Client: The target is dynein light chain 1, cytoplasmic, from Debaryomyces hansenii: MSEKEQEPILKASDLPEEMQTRIFELSNEAVSNYKIEKDIATYLKKELDQLYGATWHVIVGKSFGSYVTHEQGFFTYFYIGQLAFLIFKSG

The starting nanobody is: EVQLLESGGGEVQPGGSLRLSCAASGFPLSIRSMSWYRQAPGKQREWVSTIRFSGRTYYAESVKGRFTISRDNAKNTLYLQMSSLRAEDTAVYYCAKIRAGSRSYNDESSVSYWGQGTLVTVKP

In silico complex, binder last:
Amino acid sequence: MSEKEQEPILKASDLPEEMQTRIFELSNEAVSNYKIEKDIATYLKKELDQLYGATWHVIVGKSFGSYVTHEQGFFTYFYIGQLAFLIFKSG
Amino acid sequence: EVQLLESGGGEVQPGGSLRLSCAASGFPLSIRSMSWYRQAPGKQREWVSTIRFSGRTYYAESVKGRFTISRDNAKNTLYLQMSSLRAEDTAVYYCAKIRAGSRSYNDESSVSYWGQGTLVTVKP
């Protein structure tokens, strides 16, 4: 009885627990509603700016390197399936 | 360290109700899929119910409409509300944590950690 949803793999996070939970929920909703990585990222960025204030940055993709500066307590990096989600607040 | 501690088991008459609890520590319950399994005497352990990290719930056909899985993120506790209990529900009930990256929510091989279990006895 496999399911389309896949258990997230959390790689790194300094988010408060409540915020991490909300971001997982939003990310699951995004992958359910959008197929294009840019649309997933756009949805998440807009939702997070509204919920927690500007300025959020969202990168979604299967393969990328990154090096970012972020506000302490506003960084998470995780996978859902083969999609990596880099989400942080800066600015 | 991960710990799962079940409670709420006991003896009940047919048609009765019980609520099982599973207190989790070492990880936030809200970011993980969690399951209940049960093992009747002389039987293999079987899947009962799952609540996904997304909040979506699933039930084995044998318990659908009678059992409700839920969680309280503030207390980091998983629940199984059981009603309309029958003799065949007699079993040791286990709280289970689903492995990261798993696509399965009802396969025992996807479980990364088991609780100690709590016994539910439905008297004949």

With both chains numbered sequentially, how does it sit?

Consultant: Every structure and outcome here is computed, with nothing measured. The nanobody grips the target's acidic N-terminal stretch. Binder R32, R52 and R56 form salt bridges with target E7, E5 and E3, respectively, while binder S33, G101 and S102 hydrogen-bond to E7. Binder I31 rests against a neighboring target helix.

Client: Binder F53 lies against target E5 through P8 and N28. How does the mutation F53->Y fare against the start, our reference?

Consultant: It is predicted to fare worse. No reliable pose emerges, so I can only suggest that the added hydroxyl is hard to accommodate in this background.

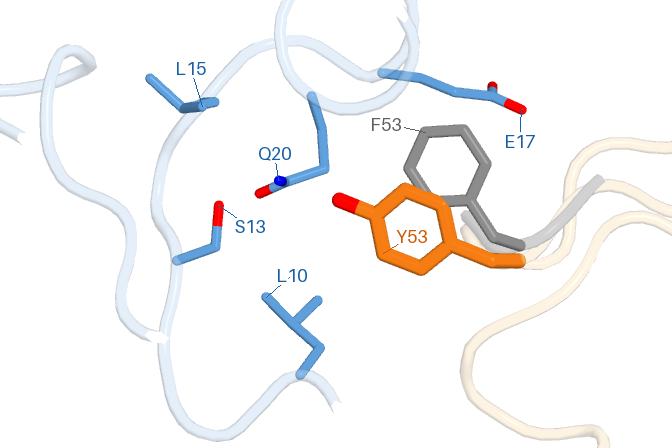
F53->Y near target L10, E17 and Q20, with the old binder overlaid on the new pose, the old side chain gray, the new orange and target residues blue. In every panel, a dashed line is a polar contact in that particular model; the discussion ignores those that don't recur across predictions.

Client: Binder R32 pairs with target E7 and bonds to P8's backbone, I98 grazes target E7, and N106 touches target M1. Are R32->K, I98->L and N106->D a gain or a loss?

Consultant: A predicted wash, so the reference stays. K32 only brushes target E7, L98 has no steady contact, and D106 bonds to target M1's backbone. The salt bridge from position 32 seems dispensable.

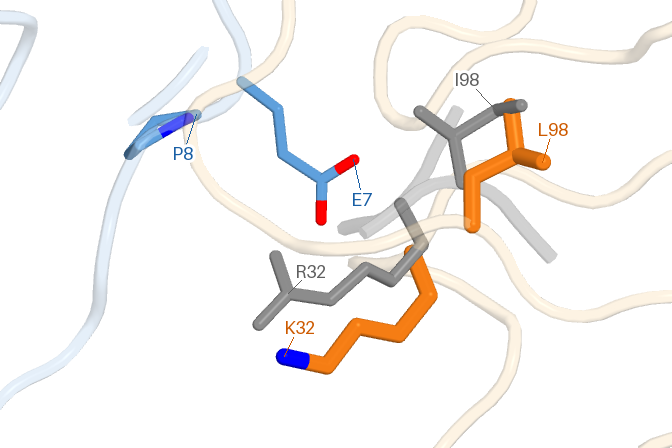
R32->K and I98->L beside target E7 and P8.

Client: Binder R32 and R52 pair with target E7 and E5, and Y105 covers target M1 through E3. Would R32->N, R52->N and Y105->K tighten or loosen the grip?

Consultant: Loosen it, by prediction, leaving the placement uncertain. Removing two arginines from an acidic patch may hurt, though no single mutation can be blamed.

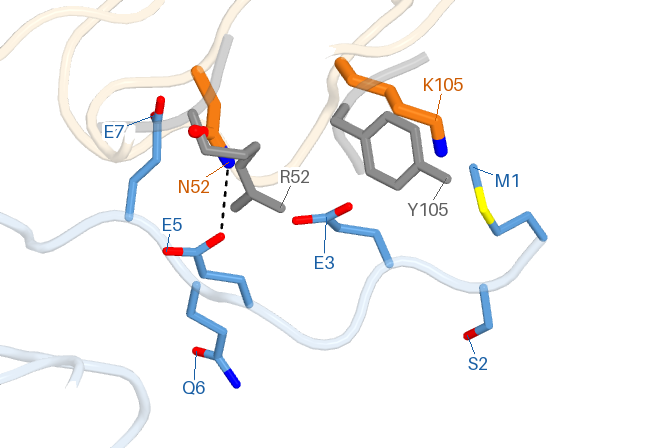
R52->N and Y105->K with target M1, E3, E5 and E7.

Client: Binder S33 bonds to target E7, R52 pairs with target E5, and A100 meets target I9. True or false: S33->Y, R52->T and A100->K would impair recognition?

Consultant: True, recognition is expected to suffer. Without a trustworthy pose, crowding at two small positions and the lost arginine are only plausible causes.

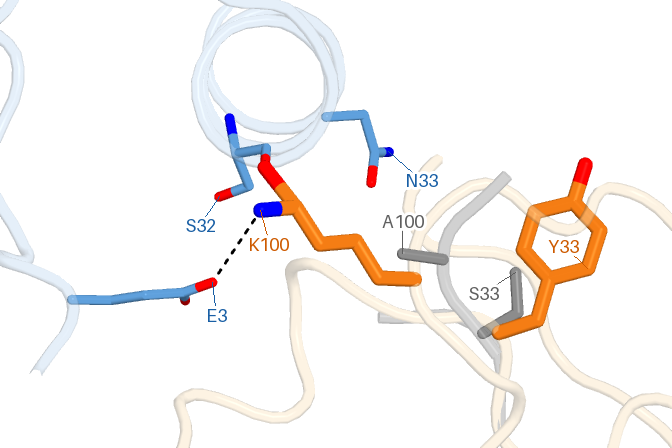
A100->K and S33->Y with target E3, S32 and N33, the old binder overlaid on the new pose.

Client: Binder S30 bonds to target T21, I31 contacts target Q20, T21 and F24, and S102 pairs backbones with target E7. How do S30->K, I31->V and S102->A fare?

Consultant: Worse in the predictions, with no settled placement. Perhaps the long lysine or shorter valine fits the helix poorly.

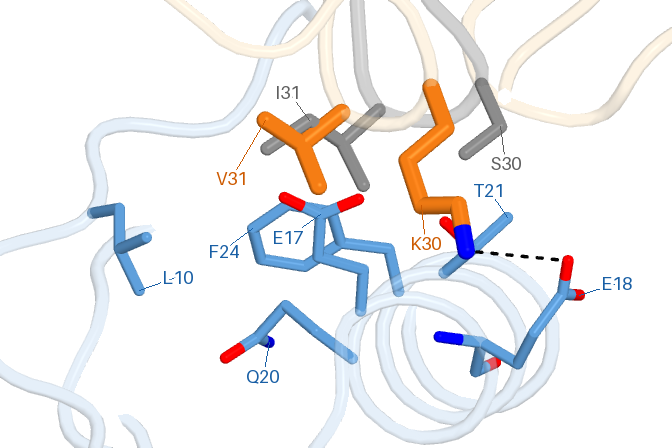
I31->V and S30->K with target E17, Q20, T21 and F24.

Client: Binder I31 leans on that helix, while S33 and R103 bond to target E7 and Q6. Are I31->Y, S33->N and R103->L a gain or a loss?

Consultant: Seemingly a loss, as modelled. The pose is unreliable, but larger side chains might disturb the helix contact or serine's close hydrogen bond.

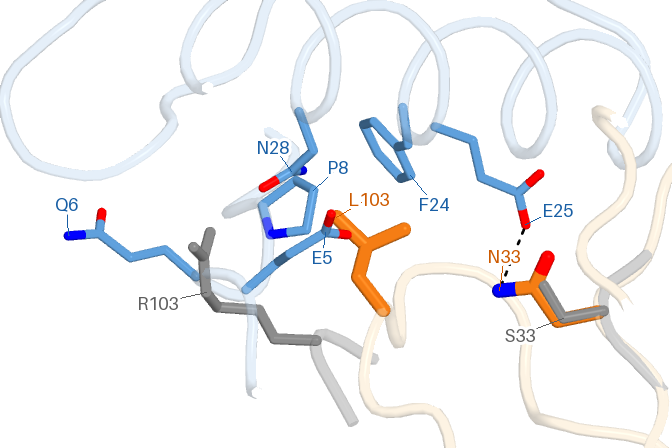
R103->L and S33->N with target E5, Q6 and F24, the old binder overlaid on the new pose.

Client: Binder G101 bonds through its backbone to target Q6 and E7. Would G101->K tighten or loosen the grip?

Consultant: The predicted grip loosens, and no convincing pose remains. Glycine's tiny size and flexibility probably let the two backbones meet.

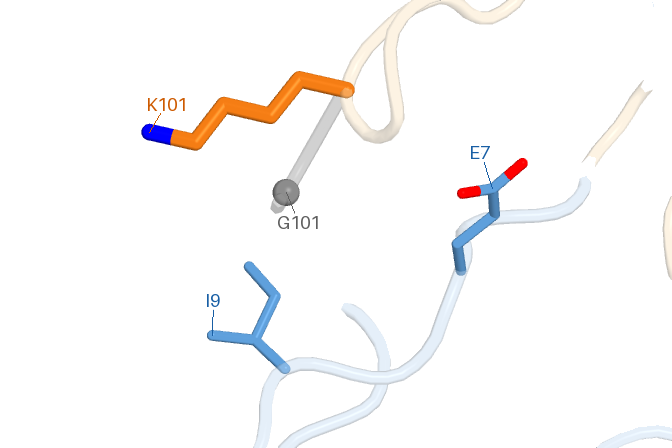
G101->K beside target E7 and I9.

Client: Binder S30 bonds to target T21, I98 skims target E7, and N106 touches target M1. True or false: S30->N, I98->Y and N106->L would impair recognition?

Consultant: True, according to the predictions. This candidate has no dependable contacts to explain why.

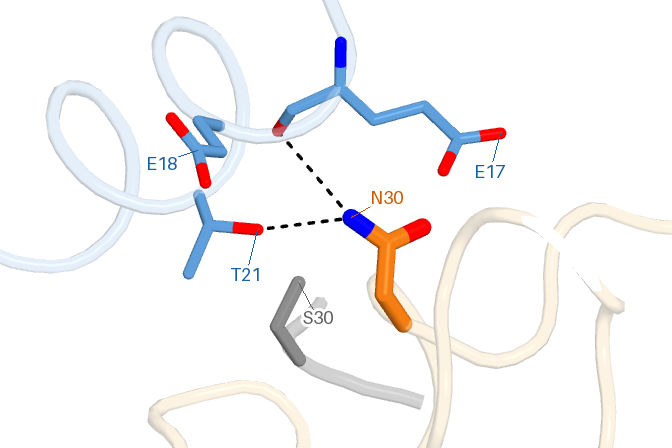
S30->N with target E17, E18 and T21.

Client: Binder R99 grazes target E7, while Y105 and N106 cover the target's N-terminal tip. How do R99->H, Y105->T and N106->M fare?

Consultant: They are expected to fare worse, so the start remains the reference. The placement is unclear, though losing tyrosine's broad ring may cost packing.

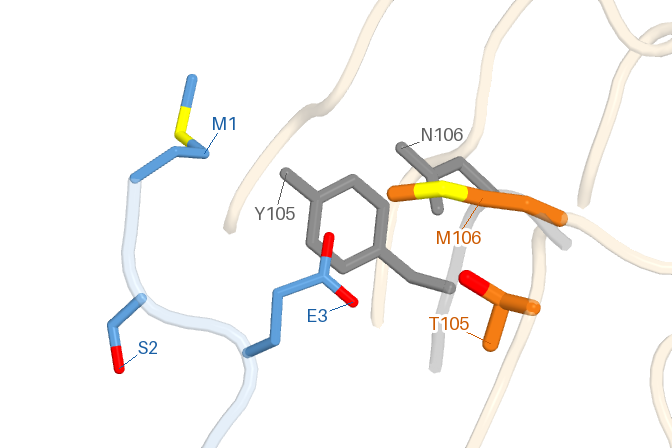
Y105->T and N106->M with target M1, S2 and E3.

Client: Binder R32 holds target E7 and P8. Is R32->H alone a gain or a loss?

Consultant: Seemingly neither in the predictions, and it isn't kept. H32 hydrogen-bonds to target E7, and binder R103 and Y105 gain bonds to target K4 and E3, perhaps offsetting the lost salt bridge.

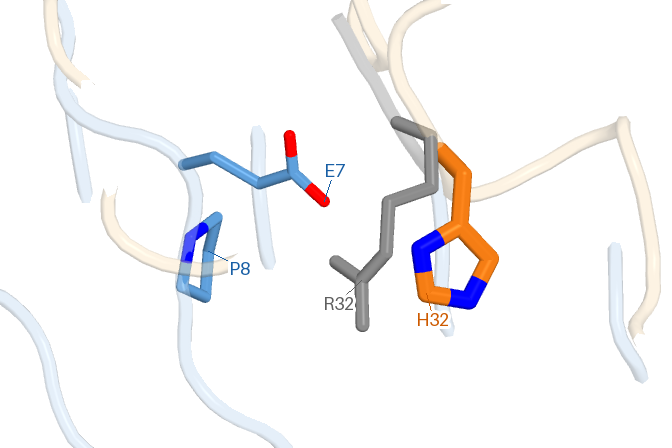
R32->H beside target E7 and P8.

Client: Binder R32 and S102 engage target E7, and N106 touches target M1. Would R32->H, S102->A and N106->D together tighten or loosen the grip?

Consultant: Tighten it slightly, as computed, making this candidate the reference. H32 merely brushes target E7, while A102 keeps the backbone bond, which needs no hydroxyl. Hydrogen bonds to target Q6 disappear, but D106 forms a salt bridge with target K4. That pairing may help, although the earlier candidate with D106 shows neither the bridge nor a gain.

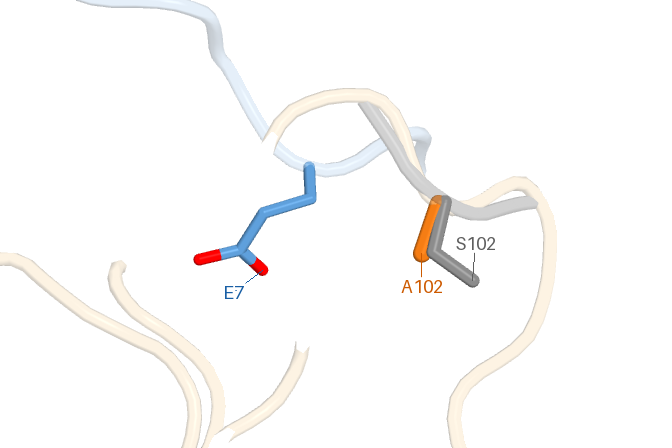
S102->A beside target E7.

Client: Binder P28 rests on target E17, Y105 now grazes target M1 and K4, and D106 pairs with that K4. True or false: P28->R, Y105->E and D106->Y would impair recognition?

Consultant: True, predicted recognition is far worse. No credible pose emerges. Losing the aspartate's salt bridge may contribute, but the other mutations could matter too.

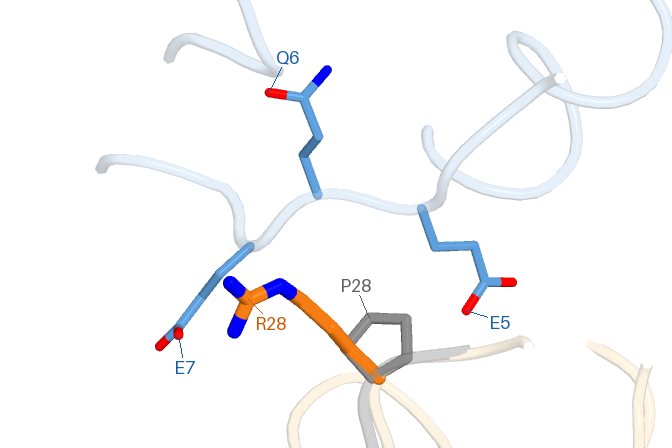
P28->R with target E5, Q6 and E7, the old binder overlaid on the new pose.

Client: Binder I31 contacts target Q20 and F24, F53 lies against target E5, E7, P8 and F24, and R99 skims target E7. How do I31->L, F53->Y and R99->M fare?

Consultant: Better, by prediction, and they join the reference. L31 touches target Q20, and M99 still skims target E7. Y53 keeps most of the ring's packing and hydrogen-bonds to target E5 and N28, a plausible benefit. Yet F53->Y alone is a predicted loss in the starting design, so any benefit apparently depends on the surrounding sequence.

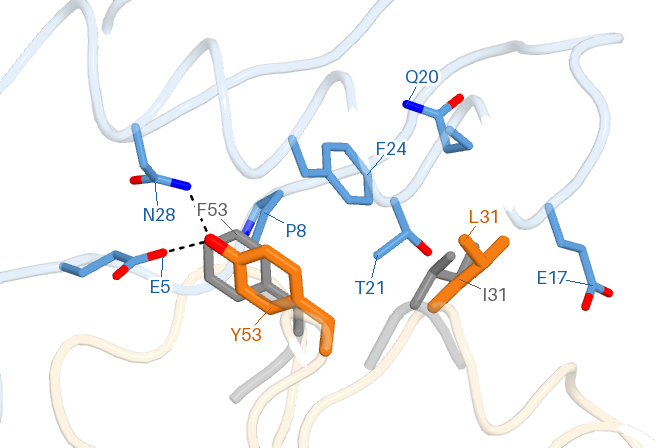
F53->Y and I31->L with target E5, P8, Q20, F24 and N28.

Client: Binder P28 touches target E17, R103 lies against target Q6, and S112 has no steady contact. Are P28->T, R103->G and S112->D a gain or a loss?

Consultant: A slight predicted gain, and all are carried forward. T28 retains target E17, G103 only grazes target E5 and Q6, and D112 finds no lasting partner. Binder Y53 adds packing against target E5. Glycine might relax the loop, but the cause isn't isolated.

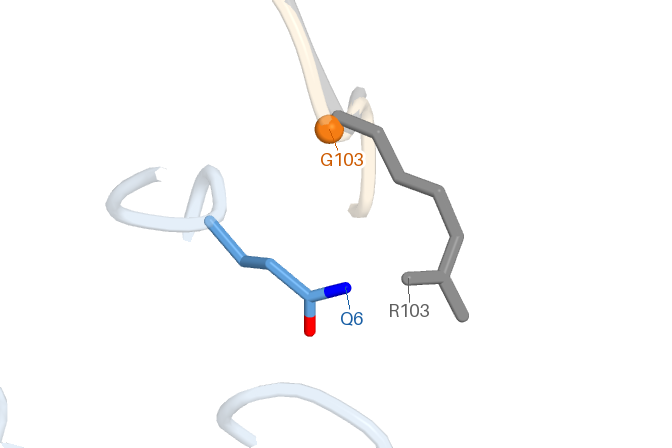
R103->G beside target Q6.

Client: Binder S110 makes no lasting target contact. Would S110->E tighten or loosen the grip?

Consultant: The modelled grip tightens slightly, so the reference takes it. E110 also lacks steady contact, but binder L31 gains target T21 and F24, and binder S30 switches from target E17 to T21. The effect is presumably indirect.

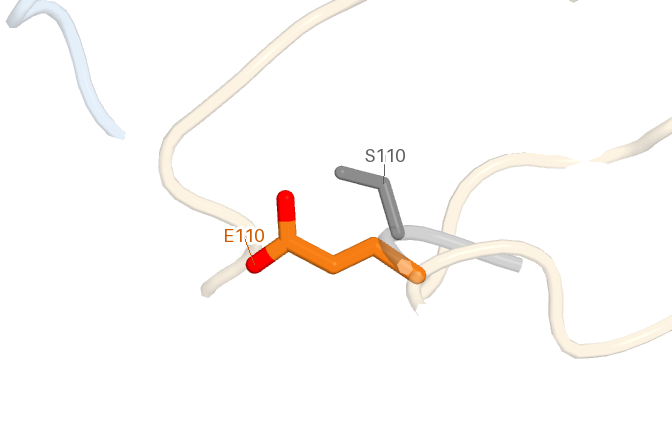
S110->E, with no target residue close enough to draw.

Client: Binder L29 also has no steady target contact. True or false: L29->F would impair recognition?

Consultant: False, predicted recognition improves, and the mutation is kept. F29 has no steady target partner either. Binder S30 returns to target E17, binder S54 meets target E25, and binder Y53 loses target E7. The larger ring may reshape CDR1 from within, though the contacts don't establish that.

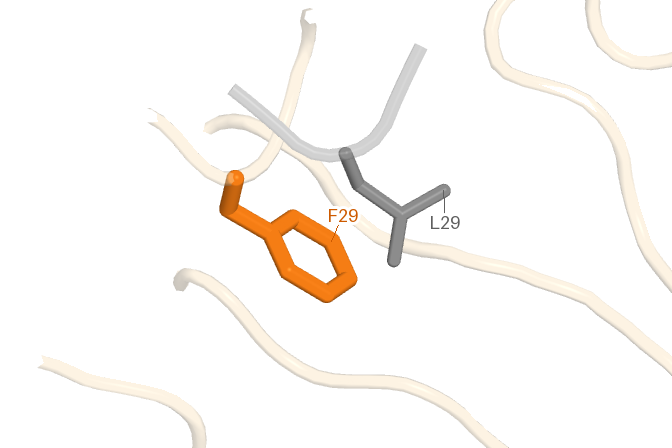
L29->F, with no target residue close enough to draw.

Client: Which candidate is best overall?

Consultant: That one. It is predicted to be far better than the start, with moderate confidence in its interface: EVQLLESGGGEVQPGGSLRLSCAASGFTFSLHSMSWYRQAPGKQREWVSTIRYSGRTYYAESVKGRFTISRDNAKNTLYLQMSSLRAEDTAVYYCAKIMAGAGSYDDESEVDYWGQGTLVTVKP

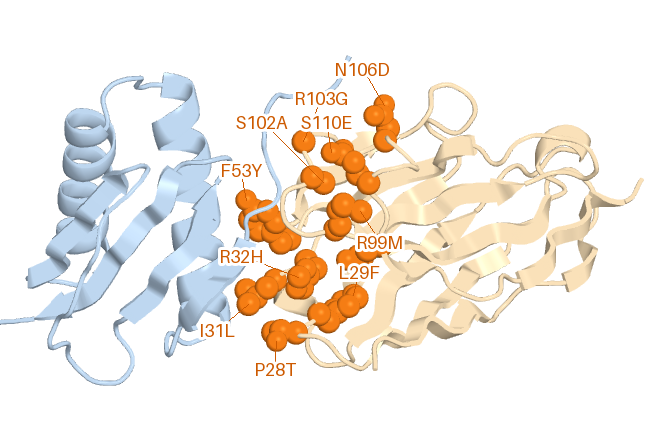
The whole final complex, with the target pale blue, the binder pale orange and side chains that differ from the start as orange spheres.

Client: What does this target want from a binder?

Consultant: The predictions favor positive charge and hydrogen bonds around target E5 and E7: arginines at binder 52 and 56, a small hydroxyl at 33, and small residues at 100 through 102, which touch target I9 and pair with E7's backbone.

Along the target helix, they favor binder T28 and S30 beside target E17, an aliphatic residue at binder 31 against target Q20 and F24, and an aromatic at binder 53 over target P8 and F24, with tyrosine reaching target E5 and N28 in a suitable background. Binder F29 and E110 seem to help indirectly.

They disfavor lysine at binder 101 and, less certainly because those mutations come in groups, enlarging binder S33 or replacing binder R52 or Y105.